# Mutating a minibinder against a phage head morphogenesis protein

An arginine in a loop of the target meets the starting binder in two ways: a tryptophan lies against it, while a binder arginine brings a like charge close by. The target is a phage head morphogenesis domain-containing protein from a Caulobacteraceae bacterium, possibly one domain of it, and the binder has 71 residues. All structures and effects here are computed, and none is measured.

Target sequence: MLNLIEILTRQALDLLTAVETTTKDRILNILTRSQTEQLTFTDTAKLITEQVASPERALTITRTESNRAANIAAFEAAKLKPFQVTKEWISAIDNRTRRYRQKDEYDHALLDGSVQELDTAFTQVGRTKGIQAVAQYPLDAQAPAAFTINCRCVLGFEYKRDENGELIPKRLI

Starting binder: SRRIQRLLEAAQRQYEAGLDPELTLGTFYAQYSSWNDDDDDFDEDDFRRIFRDFFGDDFDDVLDRFFRRRR

Computed backbone of the complex, before any changes:
């Protein structure tokens, strides 16, 4: 679990432009340390600020990468269970949630409450450029930056149950 | 608040879906901190009370290890 989260976080950090490779390595170490030592959001952002010399950029990195790691952990845990489960997109629904009416390219308030099968991606077509965002979970790095940066959305899950209330096994091969 | 209730319910559904207790707490802490990152009134005692009231005593050992490690 933690090793996979580190690999996916490294892949996401590699997408950052204008950040040198050694700086990305230091940020990854800070994010890993934050998880193992349970540093606060603020403490993590302060450490990253020393690496990028920008408190605002450090807050963006901290928010984005911490929330990505959390959603990866939840998604991967659900994949390991032997029962059918659906996933739900849950938005914070506050003044910082992406909305078309705020001229954002994507609208996460509209995604709130959307349900998919575990292996079916959430999708949304961008407002101005028509680019389809595809994400297995909130902050999935395969989706565009306009869909992911500063996102605070989380996954919910629901086990499928038959008419008798019993859990439904996954199909095994 | 209603936002926090929704986040607690999401954390419960993650836990029930297979996220172990330590990751459930750590994930919730990160998400809670992010949802309140511009709130200077964050209080560890309030966080512990909110989490314990919702998840119950089963997480007491996890909570104690989590915050003892920070201190």
């Amino acid at each position: 679990m933690l090793n996979l989260i580190e690999i996916l976080t490294r892949q996401a950090l590699d997408l950052l432009t204008a950040v040198e490779t050694t700086t990305k390595d230091r940020i990854l170490n800070i994010l890993t340390r934050s998880q193992t030592e349970q540093l606060t959001f603020t403490d993590t952002a302060k450490l990253i600020t020393e690496q990028v010399a920008s408190p605002e950029r450090a807050l963006t990195i901290t928010r984005t990468e911490s929330n990505r790691a959390a959603n990866i952990a939840a998604f991967e845990a659900a994949k390991l269970k032997p029962f059918q489960v659906t996933k739900e997109w849950i938005s914070a629904i506050d003044n910082r949630t992406r909305r078309y009416r705020q001229k954002d390219e994507y609208d996460h308030a509209l995604l709130d409450g959307s349900v998919q099968e575990l292996d079916t991606a959430f999708t949304q077509v961008g407002r101005t450029k028509g680019i389809q965002a595809v994400a297995q979970y909130p902050l999935d790095a395969q989706a565009p930056a306009a869909f992911t940066i500063n996102c605070r959305c989380v996954l919910g899950f629901e086990y499928k149950r038959d008419e008798n209330g019993e859990l439904i096994p996954k199909r095994l091969i | 608040s209603r936002r926090i209730q929704r986040l607690l319910e999401a954390a419960q559904r993650q836990y029930e879906a297979g996220l172990d207790p330590e990751l459930t707490l750590g994930t919730f802490y990160a998400q809670y901190s992010s949802w309140n990152d511009d709130d200077d009134d964050f209080d560890e005692d309030d966080f512990r009370r909110i989490f314990r009231d919702f998840f119950g005593d089963d997480f007491d050992d996890v909570l104690d290890r989590f915050f003892r490690r920070r201190r």

That loop residue is the target's Arg152. The binder's first helix follows the nearby strand from Val154 to Tyr159, and its second reaches the helical residues Asn67 and Ala70. Each trial mutates the binder and is compared with the best design so far, initially the starting one.

## Trial 1: alanine 10 to phenylalanine, tryptophan 35 to valine

This pair is predicted to impair binding severely, and no reliable complex emerges. Trp35, in the second helix, covers the target's Ser91, Ala92, Arg152 and Val154 and hydrogen-bonds to the Arg152 backbone. Valine probably cannot replace that ring, although Phe10 may share the blame.

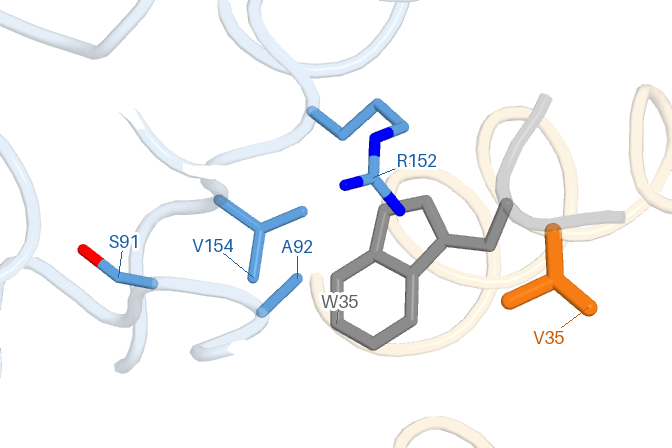
Tryptophan 35 (gray) to valine (orange), with the target's Ser91, Ala92, Arg152 and Val154 (blue). In every panel, a dashed line is a polar contact in that particular model; a bond that most other predictions lack is treated as absent in the text.

## Trial 2: leucine 19 to phenylalanine, glutamine 31 to glutamate

The predicted effect is strongly negative, with the binder's placement uncertain. Leu19, in a loop, rests on the target's Ala73 and Ala77, and Gln31 on its Ala70 and Val154. A charge against the latter nonpolar pair could be costly, but the mutations are not separated.

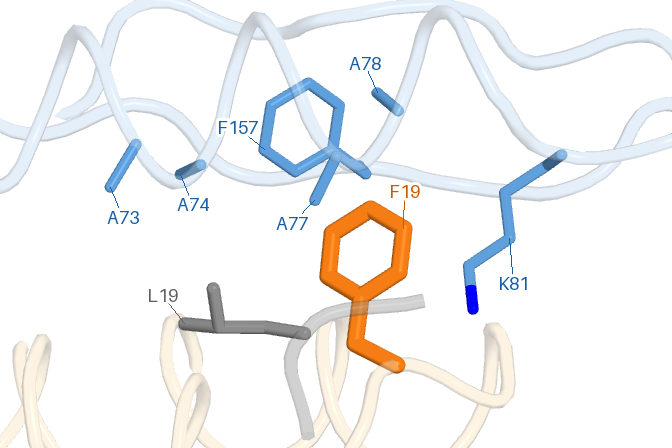
Leucine 19 to phenylalanine, near the target's Ala73, Ala77 and Phe157.

## Trial 3: glutamine 14 to leucine, tyrosine 29 to glutamine, glutamine 31 to leucine, aspartate 38 to glutamine

The variant comes out far behind in the prediction and has no dependable pose. Gln14, in the first helix, hydrogen-bonds to the target's Leu155 backbone, which a leucine side chain cannot do. Changing Tyr29 and Gln31 may disturb further contacts.

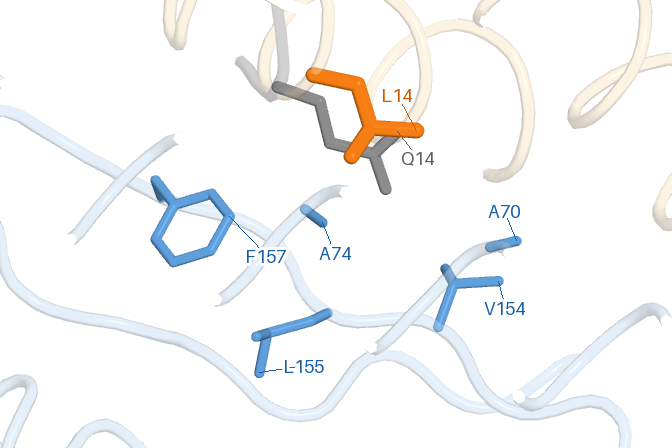
Glutamine 14 to leucine, near the target's Ala74, Leu155 and Phe157.

## Trial 4: threonine 27 to leucine, serine 33 to phenylalanine, serine 34 to glutamine, arginine 70 to asparagine

These mutations are expected to reduce affinity greatly, and the complex is unresolved. Thr27 sits against the target's Ala70 and Ser34 hydrogen-bonds to its Asn67, so larger side chains along this helix may cause crowding.

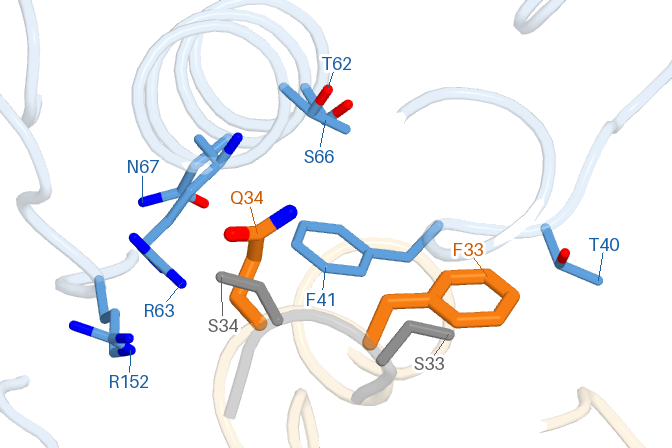
Serine 34 to glutamine and serine 33 to phenylalanine, near the target's Phe41, Asn67 and Arg152.

## Trial 5: arginine 6 to glutamate, glutamine 14 to threonine

The result is a much poorer predicted binder, with no trustworthy placement. Arg6 forms a salt bridge with the target's Asp112 and hydrogen-bonds to its Ser91 backbone. Glutamate would repel that aspartate, and Thr14 may be too short to reach the target's Leu155.

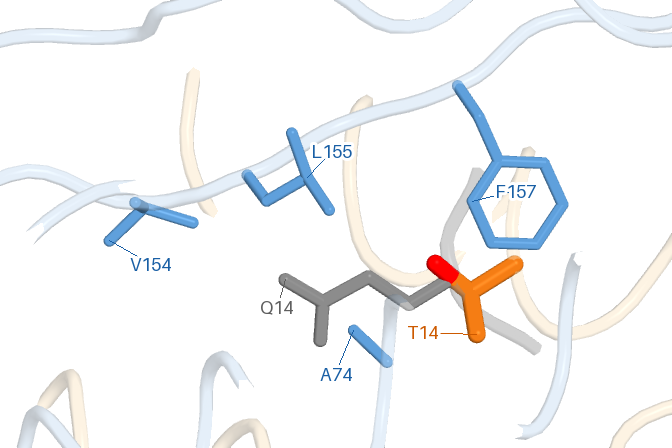
Glutamine 14 to threonine, near the target's Ala74, Leu155 and Phe157.

## Trial 6: alanine 10 to valine, arginine 70 to leucine

The pair falls far behind in the prediction. Val10 presses against the target's Ile90 and Val154, which alanine only grazes. In the fourth helix, position 70 trades the target's Thr40 for Glu37 and Gln38, polar partners that may suit leucine poorly. The contacts do not explain so large a loss.

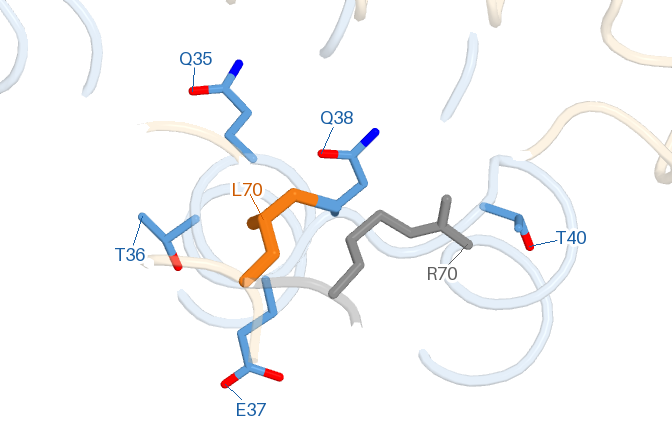
Arginine 70 to leucine, near the target's Glu37, Gln38 and Thr40.

## Trial 7: glutamine 12 to arginine, serine 34 to valine

This pair is predicted to improve binding and is carried forward. Val34 gives up serine's hydrogen bond to the target's Asn67 but nestles against Phe41, Arg63 and Arg152, while the binder's Gln31 now bonds to Asn67. A compact nonpolar group plausibly suits the aromatic ring and arginine stems. Position 12 makes no lasting contact either way, though an indirect contribution remains possible.

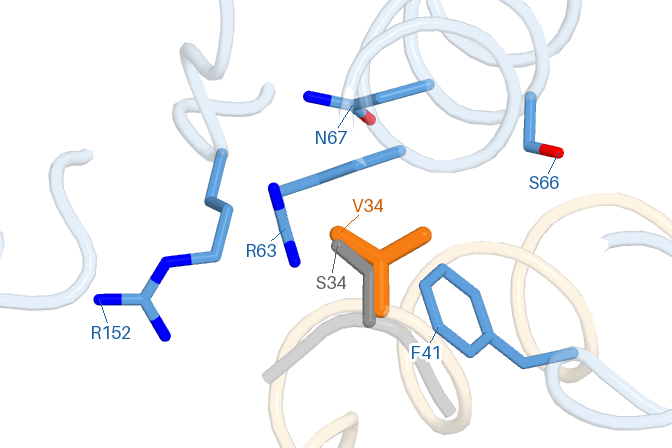
Serine 34 to valine, with the target's Phe41, Arg63, Asn67 and Arg152.

## Trial 8: arginine 3 to aspartate, leucine 19 to valine, aspartate 37 to alanine, phenylalanine 66 to methionine

A steep drop in affinity is expected, and the model cannot place the binder reliably. The mutations remove the charges that pair Arg3 with the target's Asp94, and Asp37 with its Arg63 and Arg96. Val19 also offers the target's alanines less reach.

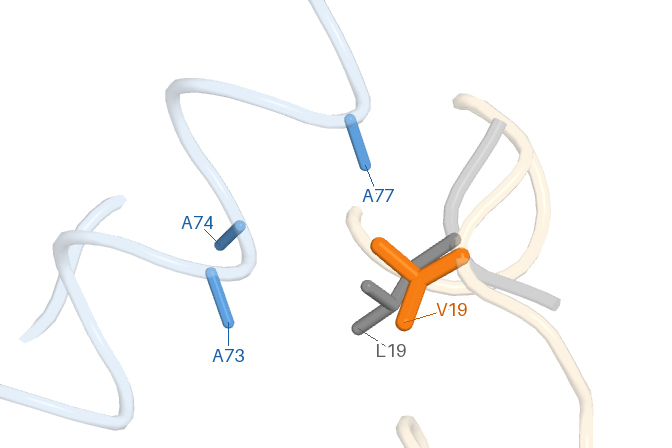
Leucine 19 to valine, near the target's Ala73, Ala74 and Ala77.

## Trial 9: arginine 13 to phenylalanine, glutamine 31 to phenylalanine

Here the predicted effect is heavily negative. Phe13 lies against the target's Val85, Phe157 and Tyr159 but loses arginine's salt bridge to Glu88 and hydrogen bond to the Phe157 backbone. Phe31 touches the target's Asn67 without glutamine's hydrogen bond. Added nonpolar contact apparently fails to repay these losses.

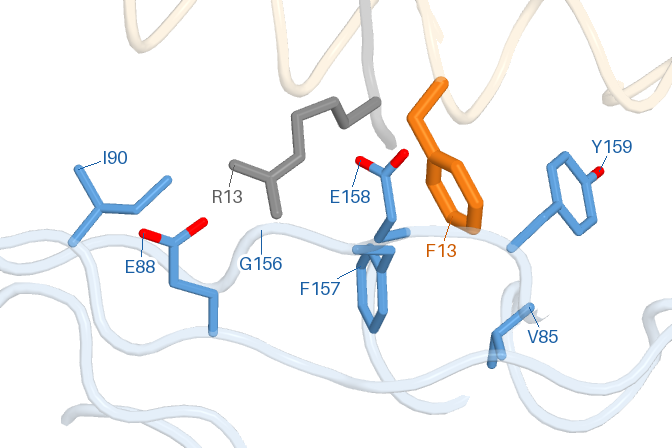
Arginine 13 to phenylalanine, with the target's Val85, Glu88, Phe157 and Tyr159.

## Trial 10: alanine 10 to phenylalanine, leucine 19 to methionine

This variant is a far poorer predicted binder. Phe10 spreads over the target's Ile90 and Val154 to Gly156, and Met19 moves from Ala73 and Ala77 to Ala74 and Phe157. The binder's Leu7 loses the target's Val154, and Arg13 loses its bond to the Phe157 backbone, suggesting that the ring displaces its neighbours.

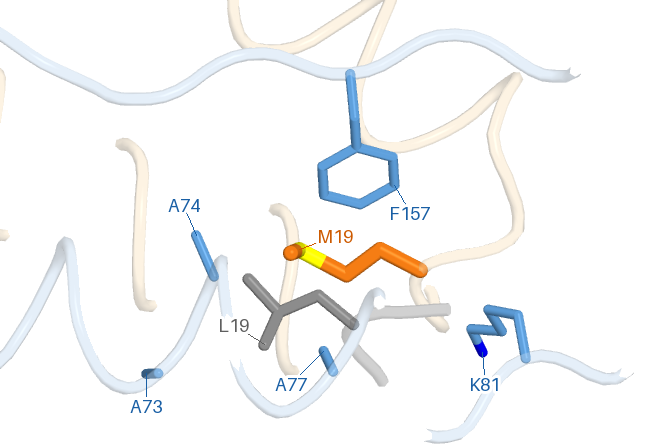
Leucine 19 to methionine, with the target's Ala73, Ala74, Ala77 and Phe157.

## Trial 11: alanine 10 to leucine, tryptophan 35 to valine

Binding is predicted to be badly impaired, with no credible complex. As in trial 1, bulk at position 10 accompanies loss of the ring beside the target's Arg152, and either could be responsible.

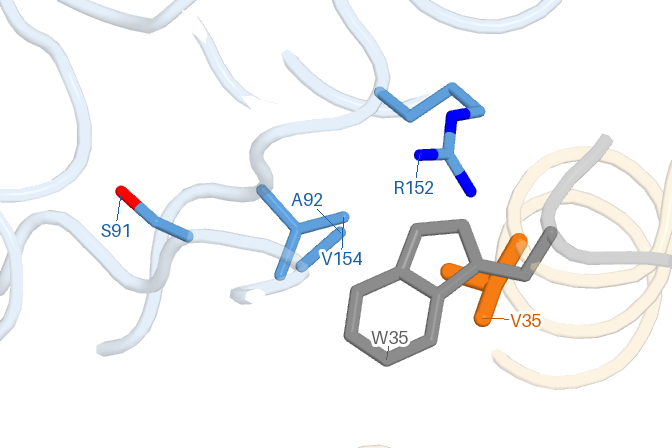
Tryptophan 35 to valine, near the target's Ser91, Ala92, Arg152 and Val154.

## Trial 12: arginine 6 to leucine, alanine 17 to aspartate, arginine 70 to serine, arginine 71 to alanine

The set is expected to reduce affinity sharply and leaves the pose undetermined. Leu6 cannot pair with the target's Asp112, and Asp17 would put a charge against its Phe157. Ser70 may not reach the target's Gln38 backbone, to which Arg70 now bonds.

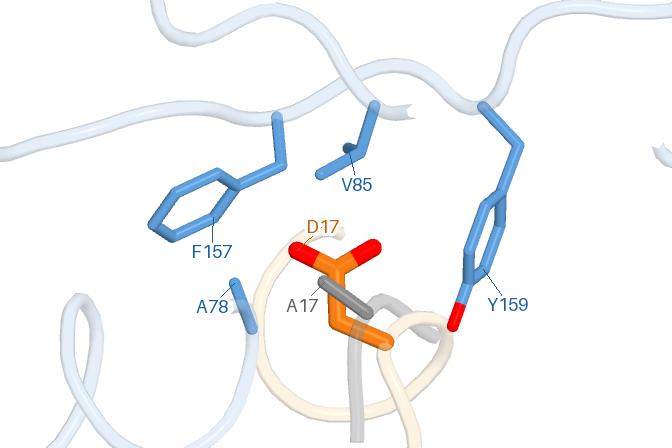
Alanine 17 to aspartate, laid onto the earlier pose, near the target's Phe157 and Tyr159.

## Trial 13: glutamate 16 to lysine, tyrosine 29 to glycine, tryptophan 35 to phenylalanine, aspartate 37 to serine

In the prediction this design trails by a wide margin, without a convincing pose. Gly29 has no ring to lay on the target's Gln38, Phe35 lacks tryptophan's hydrogen-bond donor, and Ser37 offers no charge to the target's Arg63 and Arg96.

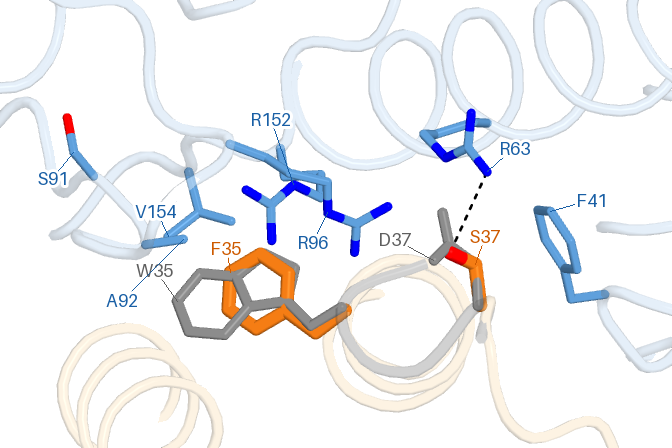
Tryptophan 35 to phenylalanine and aspartate 37 to serine, near the target's Arg63, Arg96 and Arg152.

## Trial 14: tyrosine 15 to leucine, serine 33 to glutamine

The predicted effect is positive, and both mutations are kept. Ser33 only brushes the target's Phe41, whereas Gln33 lies along Thr40 and Phe41 and hydrogen-bonds to the Phe41 backbone. Its length and amide offer a plausible explanation, since position 15 stays clear of the target. Elsewhere, the binder's Gly18 gains a backbone hydrogen bond with the target's Lys81, while Arg13 loses the target's Phe157.

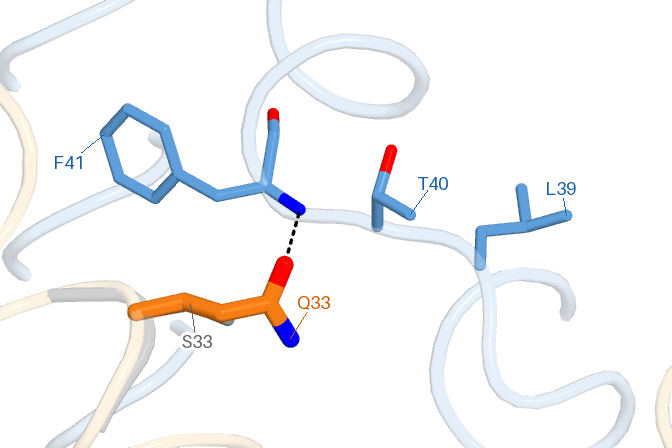
Serine 33 to glutamine, with the target's Leu39, Thr40 and Phe41.

## Trial 15: alanine 10 to proline, leucine 23 to lysine, phenylalanine 42 to tryptophan, arginine 70 to alanine

Together these give a much poorer predicted binder. Lys23 abandons leucine's contact with the target's Ala73 and Ala77, Trp42 hardly reaches Thr40, and Ala70 loses the hydrogen bond to the Gln38 backbone. Pro10 touches the target's Ile90 and Gly156 but may distort its own helix.

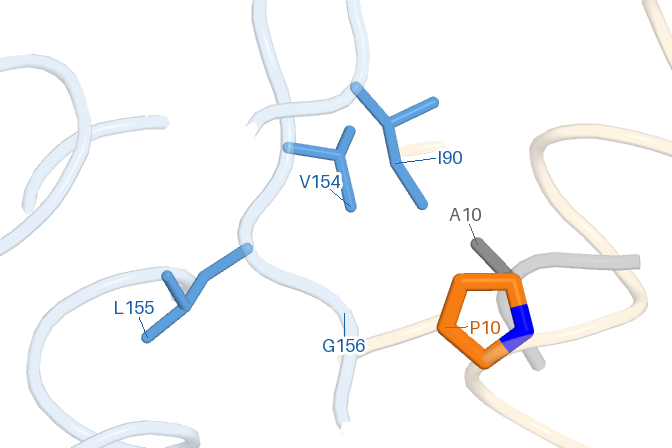
Alanine 10 to proline, with the target's Ile90, Val154 and Gly156.

## Trial 16: arginine 13 to methionine, tyrosine 29 to asparagine, glutamine 33 to leucine, tryptophan 35 to threonine

Affinity is expected to fall greatly, and the binder shifts. Met13 exchanges the salt bridge with the target's Glu88 for contact with Ala78, Phe157 and Tyr159. Asn29 and Leu33 disengage, and Thr35 only skims the target's Arg96 and Arg152. The second helix appears to lose its anchors.

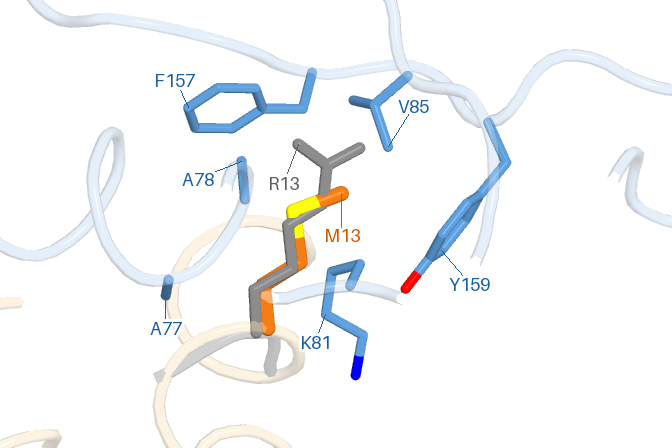
Arginine 13 to methionine, with the old binder laid onto the new pose, near the target's Ala78, Phe157 and Tyr159.

## Trial 17: glutamate 16 to arginine, leucine 19 to phenylalanine, leucine 25 to isoleucine, aspartate 37 to glutamate

This set comes out ahead in the prediction and is retained. Phe19 meets the same target residues as leucine now does: Ala74, Ala77, Ala78, Lys81 and Phe157. Glu37 preserves the salt bridges to the target's Arg63 and Arg96, while positions 16 and 25 make little or no contact. The binder's Arg13 regains the target's Phe157 backbone and pairs with Glu158. No single mutation can be credited, but tolerance of Phe19 here points toward Glu31 as the problem in trial 2.

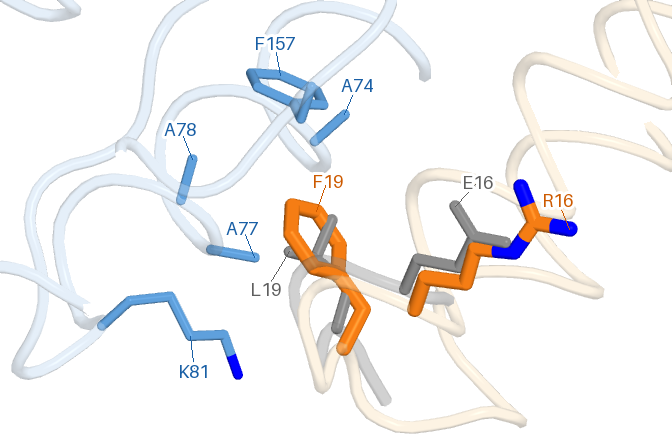
Leucine 19 to phenylalanine and glutamate 16 to arginine, with the target's Ala74, Ala77, Lys81 and Phe157.

## The final design

The overall best design combines the mutations of trials 7, 14 and 17. It is a far better predicted binder than the starting design, and its interface is modelled with confidence.

Final binder: SRRIQRLLEAARRQLRAGFDPELTIGTFYAQYQVWNEDDDDFDEDDFRRIFRDFFGDDFDDVLDRFFRRRR

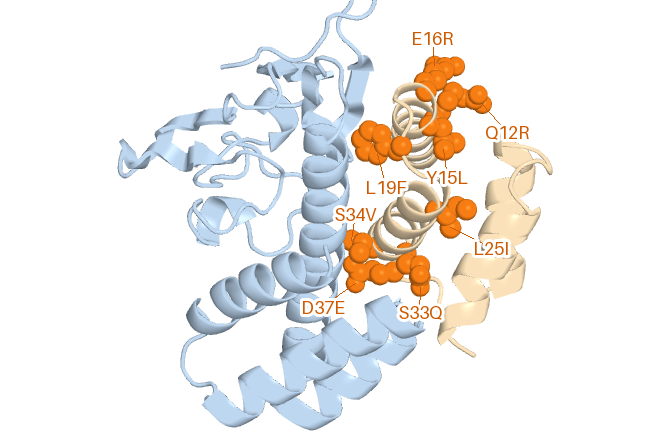
The final complex, with the target pale blue, the binder pale orange and side chains that differ from the start as orange spheres.

## What the target wants from a binder

Because mutations always come in groups, these preferences are inferences. The predictions favor complementary charges: binder arginines at 3, 6 and 13 facing the target's Asp94, Asp112 and Glu88, and an acidic residue at 37 facing its Arg63 and Arg96. They favor tryptophan at 35 and valine at 34 against the target's Arg152, with phenylalanine or leucine at 19 and leucine at 23 on its alanine-rich helix. Glutamines at 31 and 33 and tyrosine at 29 supply hydrogen bonds to the target's Asn67, Phe41 and Gln38, respectively.

The predictions disfavor replacing alanine at 10 with anything bulkier, shrinking Trp35, putting charge at 17, 23 or 31, and trading salt bridges or hydrogen bonds for nonpolar contact alone.